Editing a helical minibinder against an archaeal dUTPase

The surface covered by the binder was a patch of strands and loops on the probable deoxyuridine 5'-triphosphate nucleotidohydrolase (dUTPase) of Archaeoglobus fulgidus. It offered aromatic rings, a proline and a valine for packing, mixed with acidic and basic side chains. All the structures and binding outcomes described here were computed, and none was measured.

Target sequence: MAVLSGDEIRKLIQKEGLIRDYVDLETQIQPNGFDCTLRSVYRLRGCGRVDFDNSRRELPELEEVEFRDWVYLPKGVYRAKLNEVVRLGNDIMAIARPRSTLIRCGANVLTAVWDAGYEGRSEVSIVVHNDYGIWLSRNARIIQLVFIRLSSPTKGYEGVYKGENIDS

Starting binder, 66 residues: GRLELIEKIEKGIAELKRMAEEEGNAEAAEWAEMYEFALELAKALEYSEAELQHLVKSVEWTVARL

The binder's second helix laid W31, M34 and Y35 against target W135, with M34 also reaching target W70. Further along, binder F37 rested on target F67 and R68, and binder L45 on target E63 and V65. Binder Y47, in the following loop, met target R43 and P74. From the third helix, E51 and K57 formed salt bridges with target R43 and D131 respectively, while H54, L55, S58 and W61 together covered target Y72, P74, K75, D131 and Y132. Each mutant was made from the best design so far, called the template, and compared with it.

Mutant 1. The F37D+L45I+Y47W variant was predicted to bind the target about as tightly as the template. Binder D37 traded aromatic packing for a salt bridge to target R68, which also paired with binder E33. Binder I45 packed against target R43 in place of V65, and the loop's W47 exchanged target R43 for Y72. Gains and losses may have cancelled, but the separate effects were unknown. The starting design remained the template.

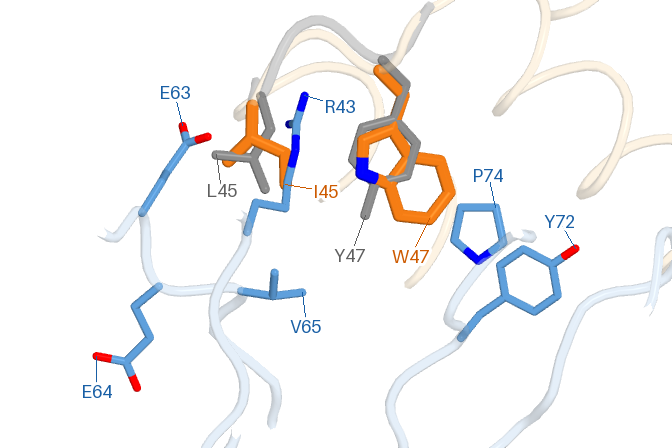
Binder edits L45I and Y47W near target R43, E63, V65, Y72 and P74, with old side chains in gray, new ones in orange and target residues in blue. Dashes in these pictures mark polar contacts in a single prediction; the description keeps to bonds found in a majority of the models.

Mutant 2. The Y35W variant was modelled to associate slightly less readily than the template. On the second helix, the larger ring still lay against target W135 and now reached Y72, but the tyrosine's hydrogen bond to W135 was gone. Hydrogen bonds from binder L55 and S58 also changed, suggesting that accommodating tryptophan disturbed the neighbouring helix a little. The edit was dropped.

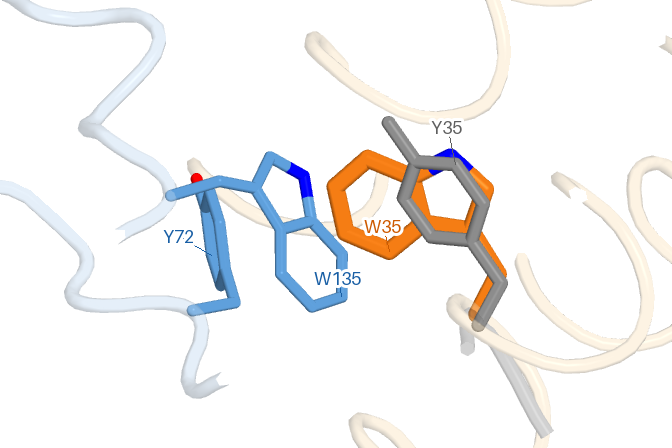
Binder edit Y35W beside target Y72 and W135.

Mutant 3. What F37I did to predicted binding was weaken it. Phenylalanine had reached from the second helix to target loop residues F67 and R68, whereas isoleucine found no lasting contact. Both are hydrophobic, so the likely difference was shape: a flat ring extends further than a side chain branched near the backbone. The template kept F37.

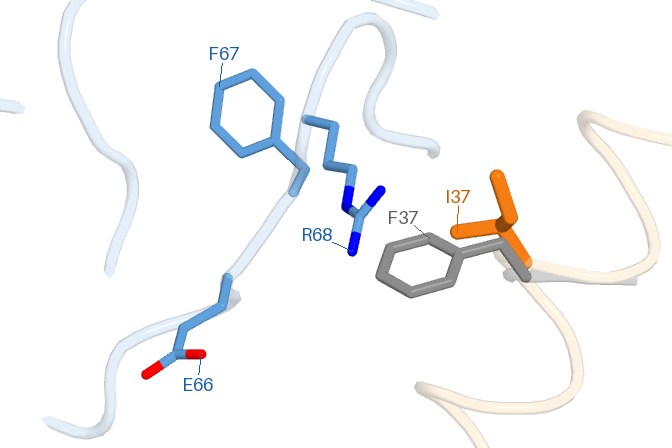
Binder edit F37I beside target E66, F67 and R68.

Mutant 4. The E51A+L55M+W61Y variant was computed to bind about as tightly as the template. Along the third helix, A51 gave up the salt bridge to target R43 but still touched P74. Binder M55 stayed against target Y72 without the earlier backbone hydrogen bond, and binder Y61 preserved the packing on target Y132. A neutral total could have hidden opposing effects. The combination was not kept.

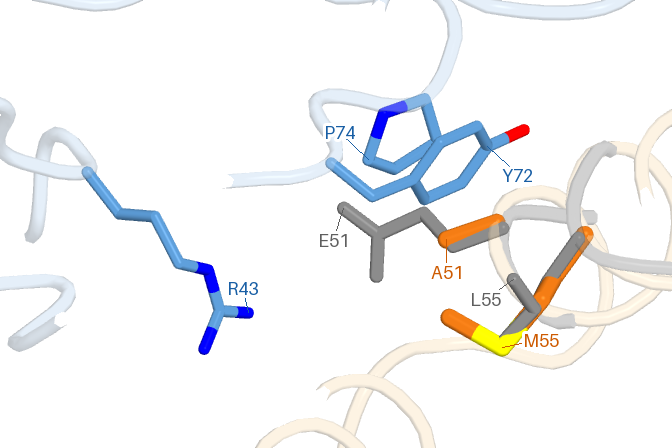
Binder edits E51A and L55M near target R43, Y72 and P74.

Mutant 5. With H54P, the binder was predicted to associate less readily than the template. Histidine had touched target P74, K75 and D131 and hydrogen-bonded to the D131 backbone. Of these, proline retained only P74, and binder K57 lost its salt bridge to target D131. Proline also lacks the amide hydrogen that helices rely on, so strain in the third helix may have added to the cost. H54 stayed.

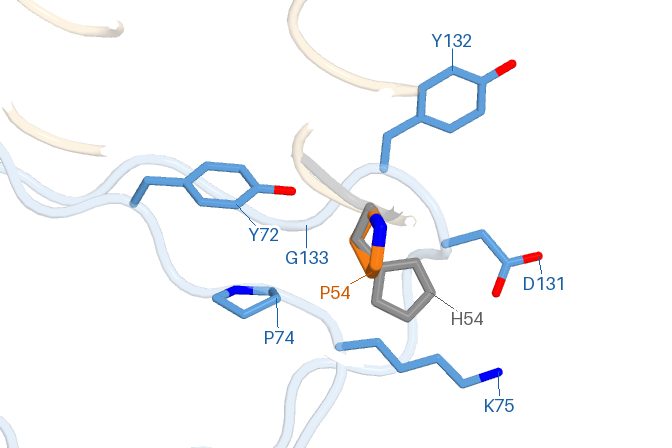
Binder edit H54P among target Y72, P74, K75, D131 and Y132.

Mutant 6. What L55M did to modelled binding was strengthen it. At this third-helix position, both residues packed against target Y72 and hydrogen-bonded to it through their backbone, so the contacts did not explain the gain. Methionine is unbranched and flexible, and its sulfur sits well against aromatic rings, which may have improved the fit. The L55M mutant became the template.

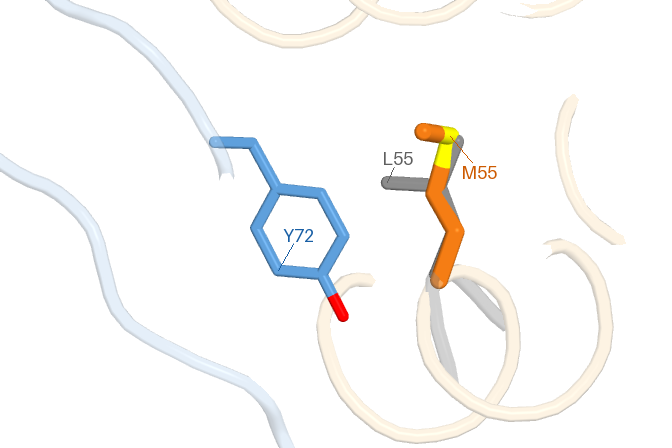
Binder edit L55M beside target Y72.

Mutant 7. The E51D variant was expected to bind less tightly than the new template. Aspartate kept both the salt bridge from the third helix to target R43 and the packing on target P74. Being a carbon shorter than glutamate, it may have made them with poorer geometry, although no lost contact accounted for the result. The template was unchanged.

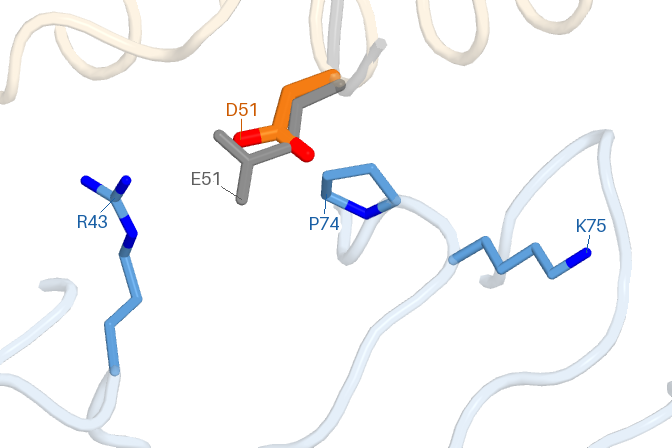
Binder edit E51D near target R43, P74 and K75.

Mutant 8. The F37H+E51D+M55I variant was computed to associate less readily than the template. Binder H37 only grazed target R68 and left F67, while binder I55 stayed on target Y72 but lost the backbone hydrogen bond. Binder D51 retained its salt bridge. Because E51D alone had already been unfavorable on this template, the share of the other edits was uncertain. The set was discarded.

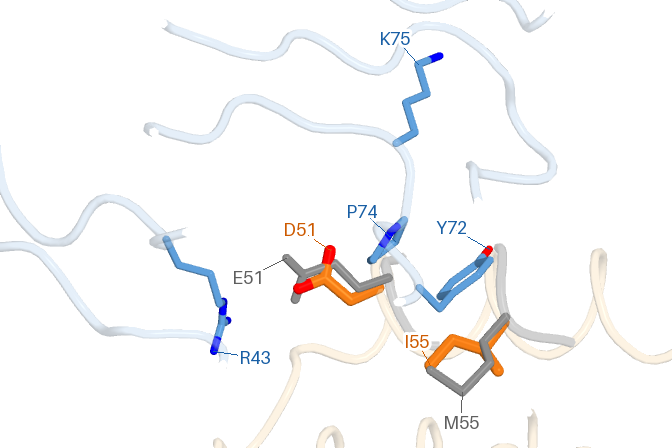
Binder edits E51D and M55I near target R43, Y72, P74 and K75.

Mutant 9. The predicted effect of K57V was to weaken binding. Lysine had stretched from the third helix along target D131 and Y132, pairing its charge with the aspartate. Valine touched only Y132, and binder H54 also stopped packing on D131. Either the lost charge or the shorter reach could have been responsible. K57 was retained.

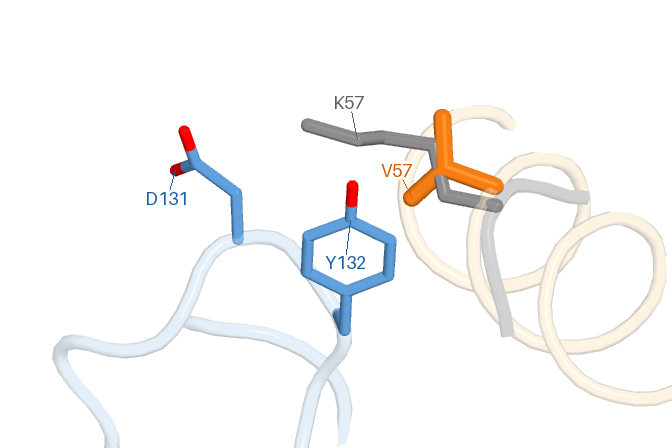
Binder edit K57V beside target D131 and Y132.

Mutant 10. The A50S+E51D+V59I variant was modelled to bind about as tightly as the template. Third-helix positions 50 and 59 made no persistent contact with the target before or after, and D51 held on to target R43 and P74. Elsewhere, binder A38 settled against target W135. The accompanying edits apparently offset the cost of E51D indirectly, but the template stayed as it was.

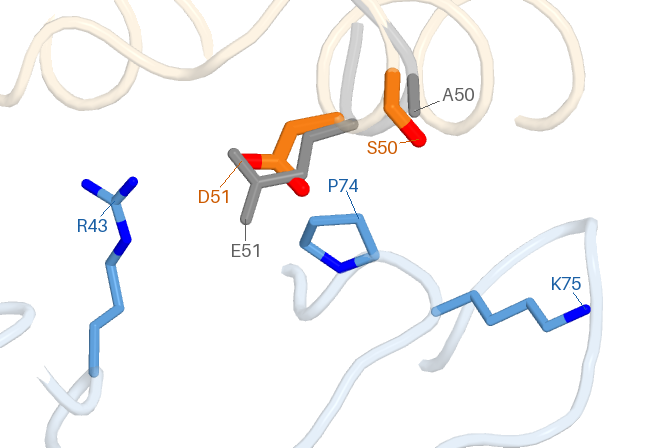
Binder edits E51D and A50S, with target R43, P74 and K75.

Mutant 11. With H54Y+K57I+S58L, the binder was predicted to associate far less readily than the template. Binder Y54 lay against target D131 and Y132, abandoning P74, K75 and the hydrogen bonds made by H54. Binder I57 merely brushed target Y132, while L58 stayed on target Y72. Binder E51 lost its salt bridge and W61 its packing, suggesting that much of the third helix had been unseated. No single edit could be blamed, and none was kept.

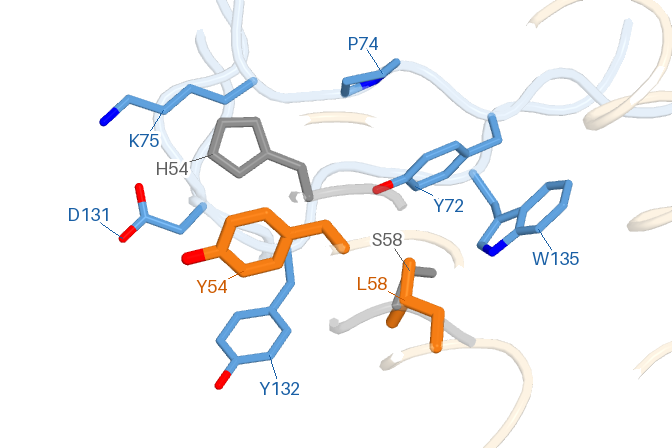
Binder edits H54Y and S58L among target Y72, P74, K75, D131, Y132 and W135.

Mutant 12. What K57L did to computed binding was leave it about the same. Leucine could not form the salt bridge, yet it still packed against both target D131 and Y132. Valine, equally uncharged, had missed D131 and fared worse, so reach seemed to matter more than charge at this position. With no clear gain, the template kept lysine.

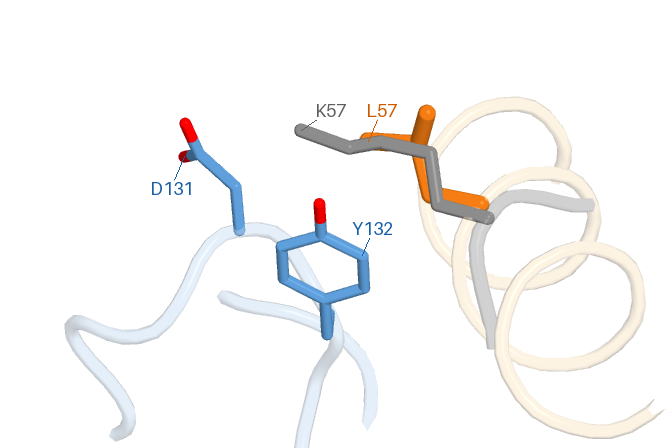
Binder edit K57L beside target D131 and Y132.

Mutant 13. The L41M+A50S+E51D variant was predicted to bind more tightly than the template. On the second helix, L41 had scarcely reached target V65 and E66, whereas M41 packed against E66. Binder S50 stayed clear of the target, D51 kept its contacts, and A38 again met target W135. Mutant 10 had shared A50S+E51D without a gain, which pointed toward methionine, although it had also carried V59I and so was an imperfect control. All three edits entered the template.

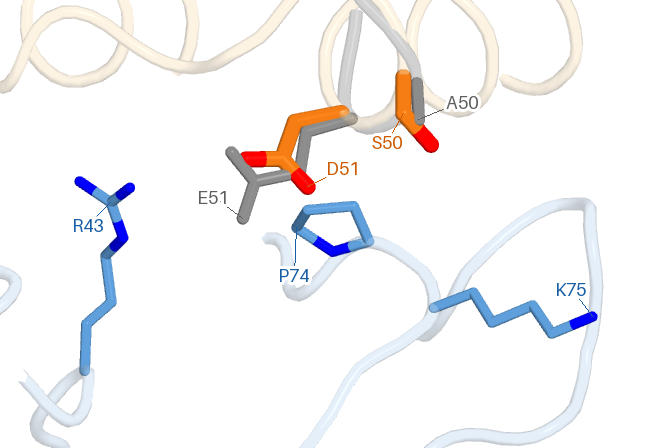
Binder edits E51D and A50S, shown with target R43, P74 and K75.

Mutant 14. The M41K variant was expected to associate about as readily as the template. Lysine made only glancing contact with target E66, where methionine had packed, and binder M55 lost its backbone hydrogen bond to target Y72. Placing opposite charges near each other did not produce a salt bridge, and the lost contacts carried little apparent cost. M41 remained.

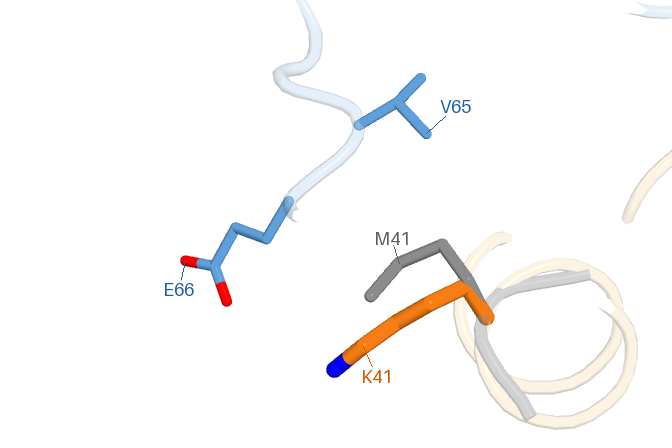
Binder edit M41K beside target E66.

Mutant 15. What W31F+Y47Q+H54R did to predicted binding was weaken it greatly. Binder F31 still touched target W135, but Q47 in the loop lost target P74. Binder R54 left target D131 and brought its positive charge close to target K75. Target R43 also lost its hydrogen bond with binder L45 and its salt bridge with binder D51. Repulsion and lost packing plausibly both contributed, and the set was dropped.

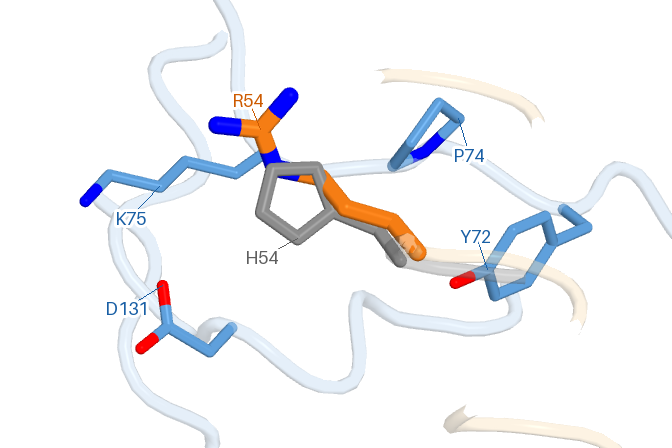
Binder edit H54R among target Y72, P74, K75 and D131.

Mutant 16. The W31L variant was computed to bind more tightly than the template. Tryptophan on the second helix had packed against target W135, while leucine made no lasting contact, so the contacts did not explain the improvement. Leucine favors helices and takes less room, which might have helped the binder settle. W31L was carried into the template.

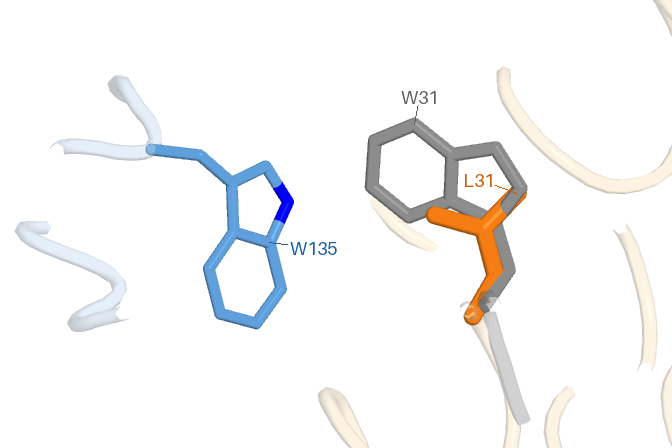
Binder edit W31L near target W135.

Mutant 17. With H54R alone, the binder was modelled to associate less readily than the template. Arginine kept the contacts with target Y72, P74 and K75 but neither packed on D131 nor hydrogen-bonded to its backbone. The salt bridges from binder D51 and K57 disappeared too. As with proline, the cost seemed to come from losing histidine's compact polar fit and unsettling its neighbours. H54 was retained.

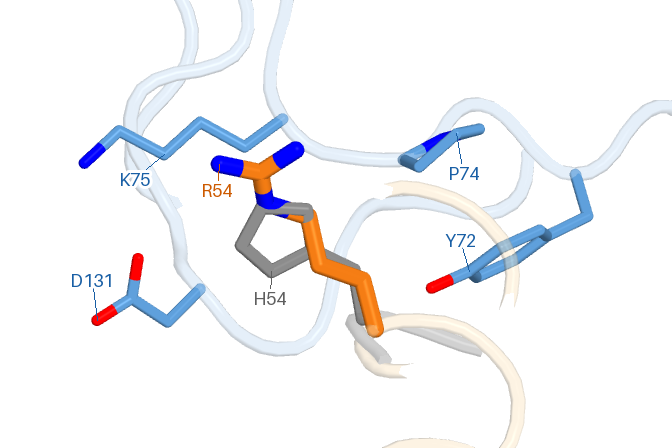
Binder edit H54R, with target Y72, P74, K75 and D131.

Mutant 18. The computed effect of A38L was to weaken binding greatly. Alanine on the second helix had rested against target W135. With leucine, the binder could not be placed reliably on the target, so there were no new contacts to interpret. A reasonable inference was that the space fitted a methyl group but not a bulky side chain. A38 stayed.

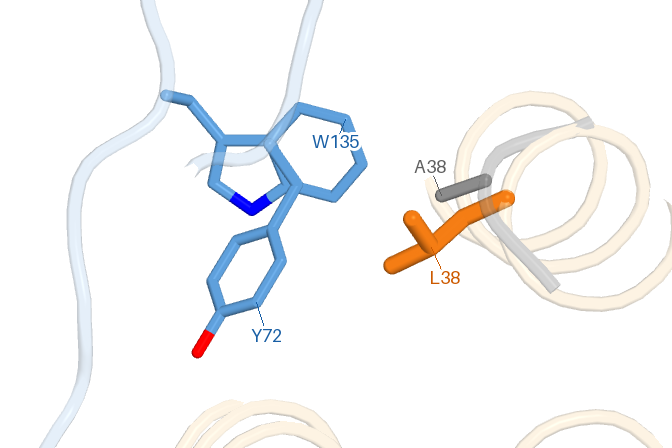
Binder edit A38L near target Y72 and W135.

Mutant 19. The M41H variant was predicted to bind far less tightly than the template. Histidine still packed against target E66 and even added a hydrogen bond to its backbone, leaving the loss unexplained by contacts. Methionine and lysine had fared alike here, so a flexible chain may have suited the site better than a rigid polar ring. The edit was not kept.

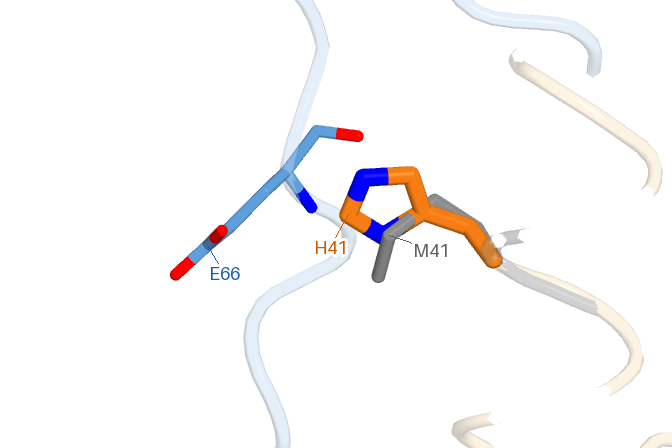
Binder edit M41H beside target E66.

The best design overall was mutant 16, which carried W31L+L41M+A50S+E51D+L55M relative to the start. Its predicted binding was far better than that of the starting design, and its interface was modelled with confidence.

Final binder sequence: GRLELIEKIEKGIAELKRMAEEEGNAEAAELAEMYEFALEMAKALEYSESDLQHMVKSVEWTVARL

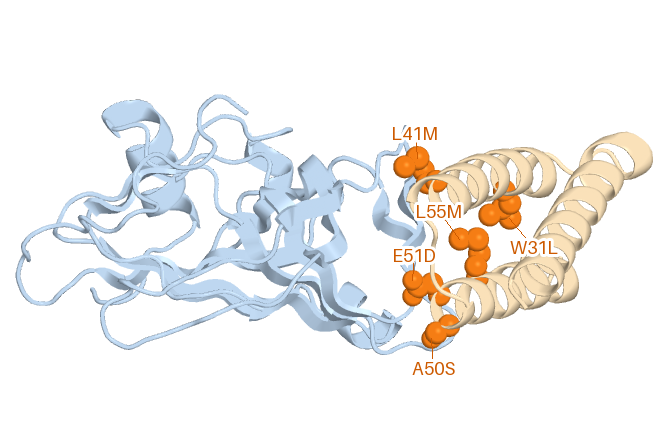
The whole final complex, with the target in pale blue, the binder in pale orange and the side chains that differ from the start as orange spheres.

On the binder's second helix, the predictions favored phenylalanine at 37 against target F67 and R68, a small residue at 38 beside target W135, and a flexible chain such as methionine at 41 near target E66. Binder M34 and Y35 covered target W135, while position 31 did better as a leucine that made no lasting contact. Binder L45 and Y47 carried the interface across to target R43 and P74.

On the third helix, they favored histidine at 54, bridging target P74, K75 and D131, and methionine at 55 against target Y72. Position 57 needed enough reach to pack on target D131, which either lysine or leucine supplied. Binder S58 and W61 lay on target Y72 and Y132, though neither was edited alone. An acid at 51 paired with target R43, but aspartate was unfavorable by itself and was kept only alongside other edits.

The changes to avoid, by these predictions, were replacing binder H54, adding bulk at 38, placing histidine at 41, and putting short, branched side chains such as isoleucine at 37 or valine at 57. Across this surface, the size and shape of a side chain appeared to be a better guide than an added hydrogen bond or opposite charge.